# A minibinder against a Nanohaloarchaea NUDIX protein

A tyrosine projects from a β-strand of the target, offering its aromatic ring for burial and its backbone for strand pairing. The target is a NUDIX domain-containing protein from unclassified Candidatus Nanohaloarchaea, and its partner is a 71-residue minibinder. All structures and binding outcomes here come from computer prediction, not measurement.

Target sequence: MGLDKSEEDLSAVYRFRVLVKGLVTNRGDVLLLKKNEDKMDGGTWQIPGGHLEHDEALEEGVRRQIEAETGLSIETHQIVDALSFSDEEDSVQILYHCEAEKRDQELKDNLEEIEWVPPQKVGEKLNQQESNMFRDREKLKNFLQKLEELPSY

Starting binder: MSSSSNEIELHVSEKDLPKFNALAKRYKISPGKIGRAIAAEILLDEGQNGETGKIDIDSKAIARVEKALDQ

Predicted structure:
């Protein structure tokens, strides 16, 4: 008779999904989108993004998600912030700074609006959950501050 | 699952597990949530390469999470 073997791991492994979001900028403004009101999260402004796919690099994932939601071609710069997130599933949310060369975004069928927002207005325009992130996290506050300080051209 | 899922794995070695669990206990936060916070710090440091799939514990990231939990 074998013993009950529950010692399979002399270590621990924690699994989570990655939610990549793009802080997409052009000329110092940030791209926000608002989903149609008839959707589950309708009527809320949010930062574009989605879940990372299997074996997908972070930059690859954020580029794919932004293109799928907005039609924009973007260049990835760097991760601005990363945070633990636990809503309906365990995840890490990563906010990646991305730059769009042109404001040629598309208004896709599932969106009510898509808008370039000056950094001073981002926090107040976002839904409560994302607005709280910009209020409470130093890296996100600093990101917006640096955008405000960039020279216009 | 560890094989074909869209999930990333944070690996906590036998050596680090006591410290990891002690941190969760001290701040009364689930080990999974602490693990995700540590993974976030590691991705912040290394995410320029964009690699995913598996993350090994980083003592620097643990220290930053510990400081952040001191609120």
């Amino acid at each position: 008779m074998g013993l009950d073997k529950s010692e399979e791991d002399l270590s621990a492994v924690y699994r989570f999904r990655v939610l990549v979001k793009g802080l997409v900028t052009n000329r110092g403004d940030v791209l926000l989108l608002k989903k149609n009101e008839d959707k589950m999260d309708g009527g809320t402004w949010q930062i574009p993004g989605g879940h990372l796919e299997h074996d997908e690099a972070l930059e690859e994932g954020v580029r794919r998600q932004i293109e799928a939601e907005t039609g924009l071609s973007i260049e990835t710069h760097q991760i601005v912030d990363a945070l633990s997130f636990s809503d309906e599933e365990d995840s890490v949310q990563i906010l990646y700074h991305c730059e769009a060369e042109k404001r040629d975004q598309e208004l896709k069928d599932n969106l009510e609006e898509i808008e370039w927002v000056p950094p001073q207005k981002v926090g107040e325009k976002l839904n409560q959950q994302e607005s709280n992130m910009f209020r409470d996290r130093e890296k996100l506050k600093n990101f917006l501050q640096k955008l405000e300080e960039l020279p216009s051209y | 699952m560890s094989s074909s899922s869209n999930e990333i794995e944070l690996h906590v070695s036998e050596k680090d597990l006591p410290k990891f669990n002690a941190l969760a206990k001290r701040y009364k936060i689930s080990p999974g949530k602490i693990g995700r916070a540590i993974a976030a710090e590691i991705l912040l440091d290394e995410g320029q390469n964009g690699e995913t799939g598996k993350i090994d514990i980083d003592s620097k990231a643990i220290a930053r999470v510990e400081k952040a939990l001191d609120q």

That tyrosine is Tyr14. The binder's first strand runs beside it, with Ile8, Leu10 and Val12 making backbone hydrogen bonds to target Phe16, Tyr14 and Ala12. The binder's second helix crosses the target's sheet, reaching Ala82, Asp90 and Ile94. Each mutant is made from the running best and compared with it, and only edits from a favored mutant carry forward.

## The strand pair and its surroundings

Q: What do E14R, L17P and K33N do to the starting binder?

A: Predicted affinity is much lower, and no reliable complex emerges. Binder Glu14 originally shares a backbone hydrogen bond with target Leu10, while binder Leu17 and Lys33 only graze the target. Proline may distort the first helix, but its effect is not isolated.

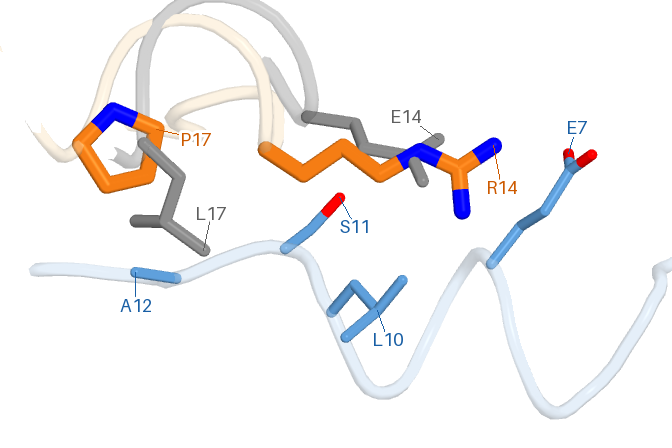
E14R and L17P near target Leu10, Ser11 and Ala12, with old side chains gray, new ones orange and target residues blue. Dashes in these pictures mark polar contacts in a single prediction; the description keeps to bonds found in a majority of the models.

Q: How does the mutant with S5N, E7D and R36Y fare?

A: The calculation disfavors it and cannot place it with confidence. In the running best, binder Ser5 hydrogen-bonds to target His54, and binder Glu7 lies along target Arg15 to Arg17. Binder Arg36 rests on target Phe16 and forms a salt bridge with Asp90. Tyrosine cannot supply that charge, which is one plausible cost.

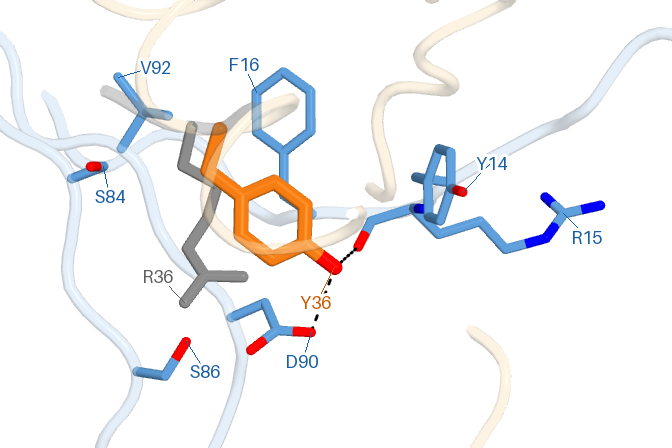
R36Y beside target Phe16, Ser84, Asp90 and Val92.

Q: What follows from S4N, E14M and I55L?

A: Predicted affinity is about the same. Binder Met14 still leans on target Leu10, although the backbone hydrogen bond is gone, so a negative charge seems dispensable here. Binder positions 4 and 55 have little contact before or after.

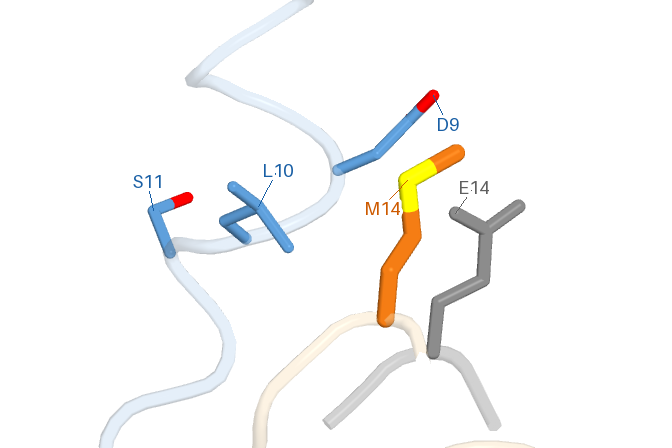
E14M beside target Asp9, Leu10 and Ser11.

Q: What about S2P alone?

A: The calculation has no real preference. Neither serine nor proline makes lasting target contact from this part of the binder's tail.

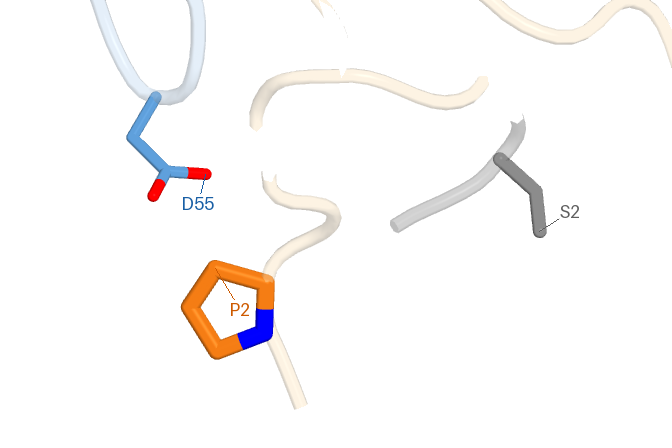
S2P near target Asp55, with the old binder overlaid on the new pose.

## The helix across the sheet

Q: What does G35A do in the binder's second helix?

A: Predicted affinity is higher, and this mutant becomes the running best. Glycine makes no lasting contact, whereas alanine's methyl group meets target Tyr14. Covering the ring and steadying the helix probably both help. Elsewhere, binder Asn6 gains contact with target Leu52, while hydrogen bonds from binder Ser5 and Glu14 drop away.

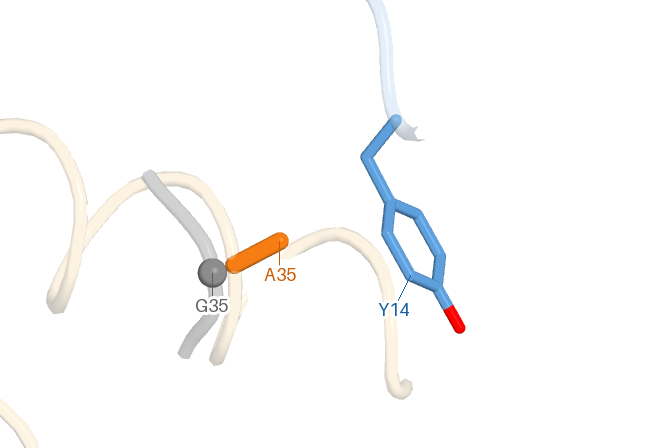
G35A beside target Tyr14.

Q: Further along that helix, what is the effect of A40Y?

A: It is strongly disfavored by the calculation, leaving the binding mode uncertain. Binder Ala40 sits against target Ala82 and Leu83, where helix and sheet probably approach too closely to admit a ring.

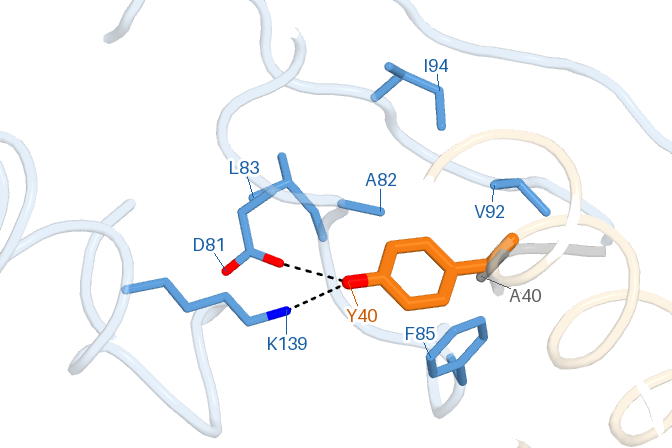
A40Y near target Ala82, Leu83 and Ile94.

Q: How do E7Q, E9D and A40F perform together?

A: Predicted affinity is far lower, with no dependable arrangement of the pair. Phenylalanine probably crowds position 40 as tyrosine seems to. Shortening binder Glu9 could also strain its salt bridge with target Arg15, and E7Q removes a negative charge near target Arg17.

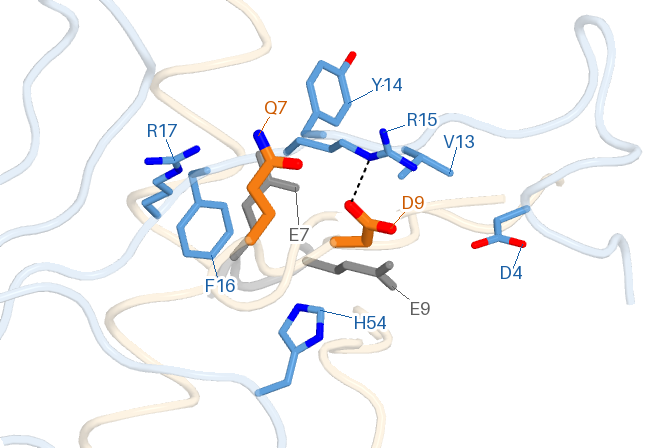
E7Q and E9D along target Val13, Arg15, Phe16 and Arg17.

Q: What happens with L10F and R36H?

A: The calculation disfavors the pair. Binder Phe10 retains leucine's contacts with target Tyr14 and Phe16. Binder His36 hydrogen-bonds to target Ser84, Phe85 and Asp90 but gives up the salt bridge, and binder Pro31 leaves target Tyr14. The new hydrogen bonds apparently fail to repay those losses.

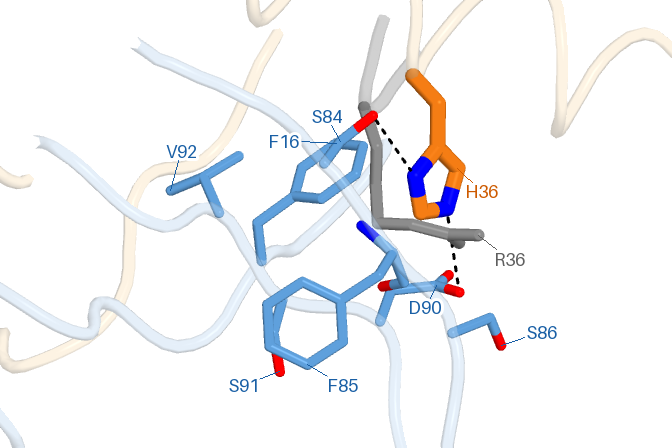
R36H among target Phe16, Ser84, Phe85 and Asp90.

Q: And if L10F comes with E14I and L44Y?

A: Predicted affinity is lower. Binder positions 10 and 14 keep their contacts, and Tyr44 adds target Val80 to leucine's neighbors Ile79, Asp81 and Lys139. The contacts do not explain the decline.

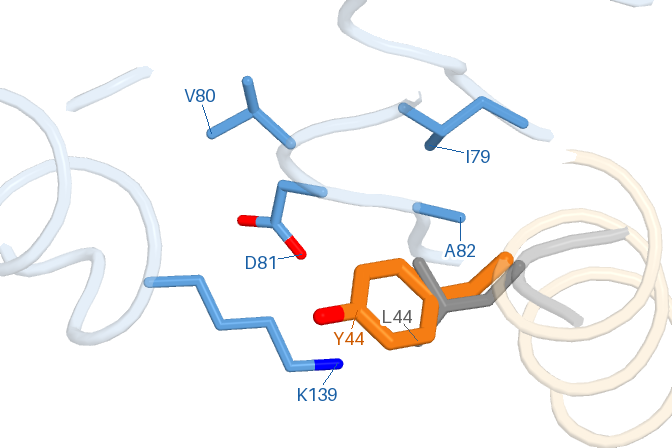
L44Y against target Ile79, Val80, Asp81 and Lys139.

Q: Where do S4L and G47P leave the binder?

A: Predicted affinity is essentially unchanged, so neither edit is kept. Binder Pro47 settles on target Ile79, which glycine only skims, and binder Glu51 reaches target Ala57, without evident benefit. Binder position 4 stays unengaged.

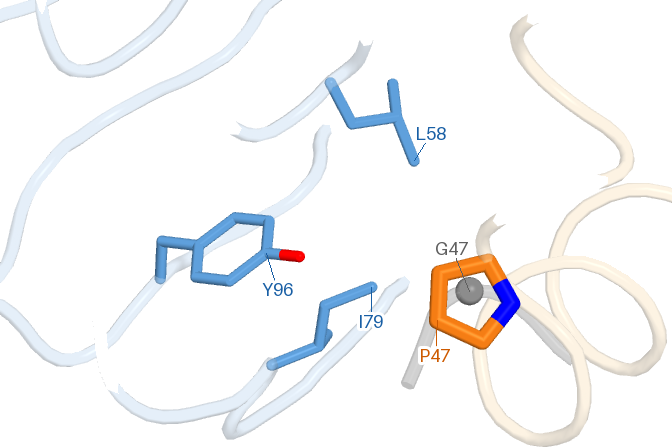
G47P near target Leu58, Ile79 and Tyr96.

## Around target Tyr14 and Ala82

Q: What comes of F20Y and L44M?

A: This mutant is disfavored by the calculation. Binder Tyr20 contacts target Tyr14 as phenylalanine does, and binder Met44 adds target Ala82, so the contacts offer no clear cause. Burying a hydroxyl or ordering a flexible methionine might carry a cost.

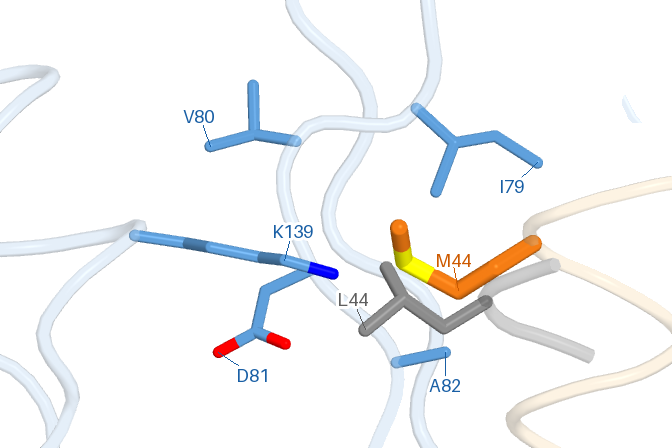
L44M against target Ile79, Asp81, Ala82 and Lys139.

Q: How does H11Y combined with A40Y compare?

A: Predicted affinity is much lower, and the binder finds no convincing position. Binder His11 ordinarily rests on target Val13, but A40Y alone produces a similar collapse, so little can be learned about H11Y.

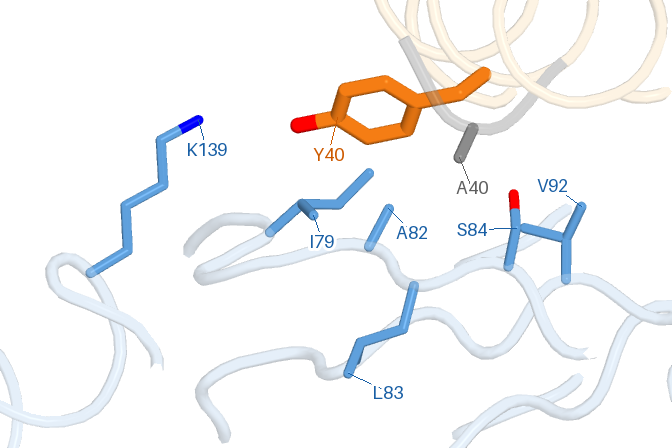
A40Y near target Ala82, Leu83, Ser84 and Val92.

Q: What do M1S, S3K and F20L bring?

A: The calculation favors them, and all three join the running best. Binder Leu20 keeps the contact with target Tyr14. Nearby, binder Leu17 now meets target Ala12, and binder Glu14 regains its backbone bond to target Leu10. The smaller side chain may let the first helix settle closer. The new tail residues make no lasting contact, though their contribution cannot be excluded.

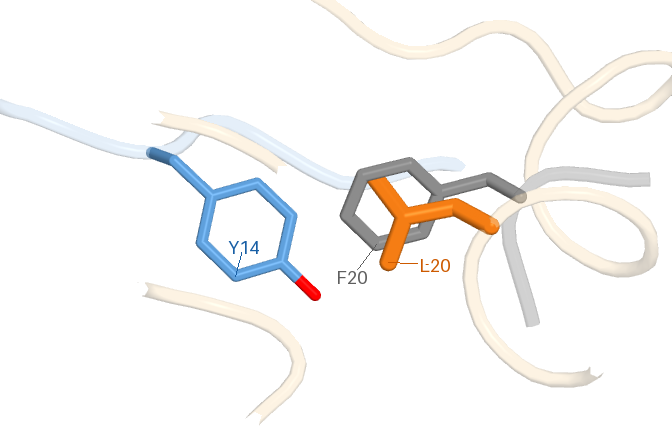
F20L beside target Tyr14.

## The polar rim and neighboring hydrophobic surface

Q: What is the result of N6D with G32Q?

A: Predicted affinity is higher, making this the running best. Binder Asp6 trades asparagine's hydrogen bond to the target His54 backbone for a salt bridge with target Arg17. Binder Gln32 hydrogen-bonds to the backbone of target Arg15, where glycine only brushes Tyr14. Either new polar link, or both, could account for the gain.

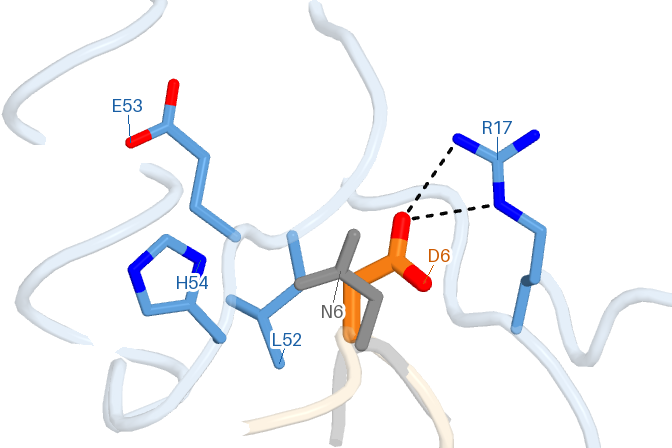
N6D among target Arg17, Leu52, Glu53 and His54.

Q: In this background, what does S4L do alone?

A: It is disfavored by the calculation. Binder Ser4 now lies against target His54, and leucine loosens that contact. Binder Glu14 also loses its backbone bond. The earlier mutant containing S4L may be neutral because position 4 has no contact to lose there.

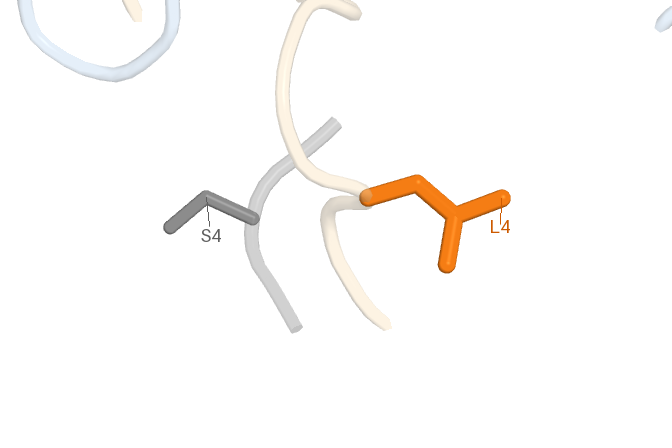
S4L with the old binder overlaid on the new pose and no target residue close enough to draw.

Q: How do A37Y, L43R and G50R turn out?

A: Predicted affinity is far lower, without a trustworthy bound structure. In the running best, the backbone of binder Ala37 bonds to target Ser84, binder Leu43 covers target Ile94, and binder Gly50 skims target Ala57. A charge against hydrophobic Ile94 is a likely penalty, though bulk at either other site could matter.

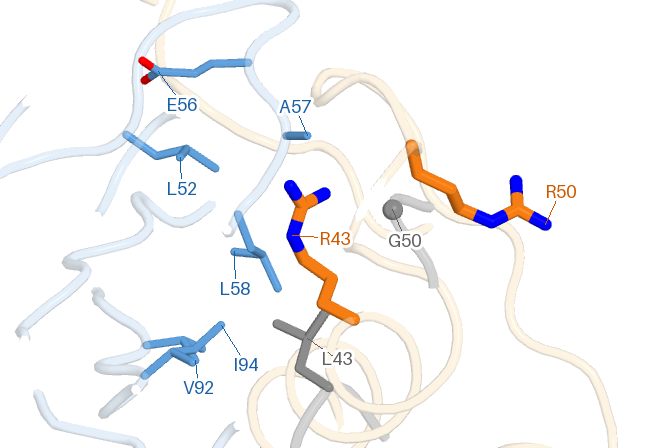
L43R and G50R near target Ala57, Leu58, Val92 and Ile94.

Q: What about E14K together with L44N?

A: The calculation strongly disfavors them. Binder Lys14 stays on target Leu10 without the backbone bond. Binder Asn44 loses leucine's contacts with target Asp81 and Lys139 and scarcely reaches Ile79. Since the E14M mutant tolerates losing the same bond, the short, polar asparagine is the likelier cause, although charge reversal may contribute.

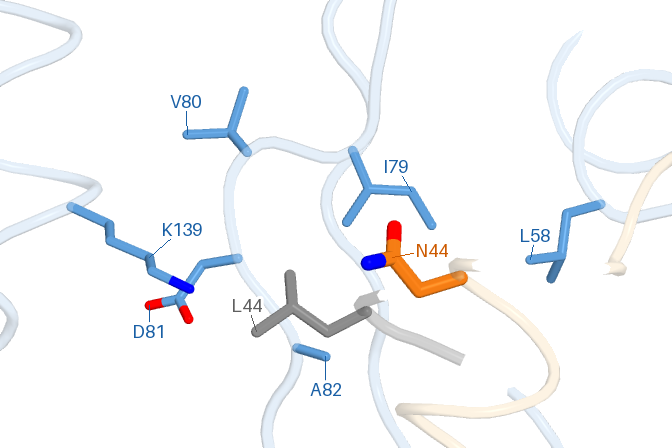
L44N near target Ile79, Asp81 and Lys139.

Q: What happens with S4L, I8L and G47P?

A: Predicted affinity is lower. Binder Leu8 preserves strand pairing with target Phe16 but loses isoleucine's contact with Val18, while binder Pro47 again meets target Ile79. Binder Leu4 hardly reaches target His54, and S4L is already costly alone, so the effect of I8L remains uncertain.

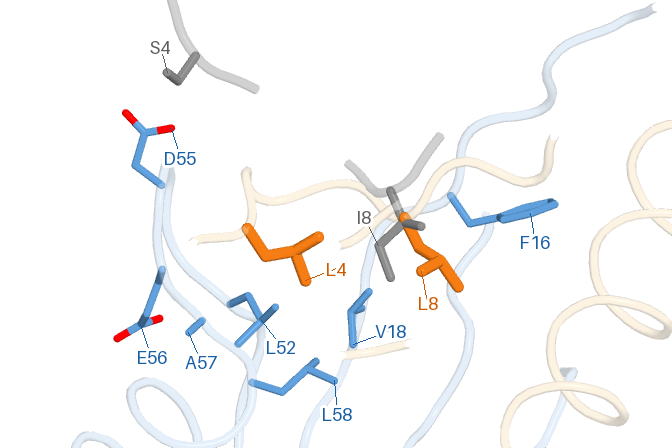
I8L and S4L with target Phe16, Val18, Leu52 and Asp55.

## The whole interface

The overall best design carries M1S, S3K, N6D, F20L, G32Q and G35A. Its predicted affinity is much higher than the starting binder's, and its interface is modelled with confidence.

Its sequence: SSKSSDEIELHVSEKDLPKLNALAKRYKISPQKIARAIAAEILLDEGQNGETGKIDIDSKAIARVEKALDQ

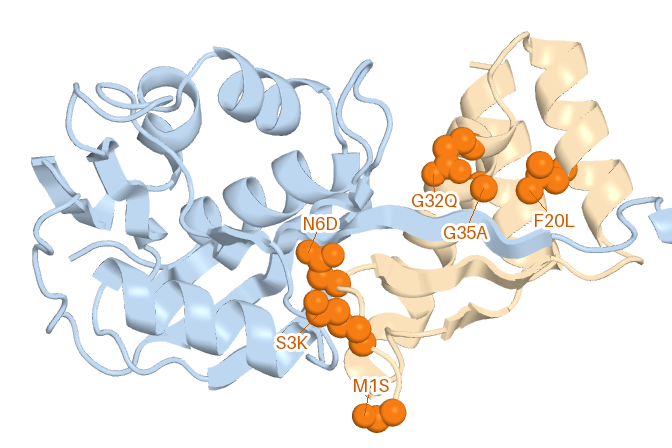
The final complex, with the target pale blue, the binder pale orange and side chains that differ from the start as orange spheres.

The predictions favor a binder whose Ile8, Leu10 and Val12 pair with the target strand, while modest nonpolar side chains at positions 12, 20, 31 and 35 surround target Tyr14. Alanine at 35 is the only gain isolated by a single edit. Across the sheet, the favored designs keep a small alanine at 40 and hydrophobic leucines at 43 and 44.

Around this core, the predictions favor complementary polar groups: binder Asp6 with target Arg17, binder Glu9 and Gln32 with target Arg15, and binder Arg36 with target Asp90.

The clearest things to avoid are an aromatic ring at binder position 40 and leucine at 4 once serine there contacts target His54. On the weaker evidence of combined edits, the predictions also discourage phenylalanine at 10, proline at 17, arginine at 43, and the tested replacements of Arg36 and Leu44, especially asparagine at 44.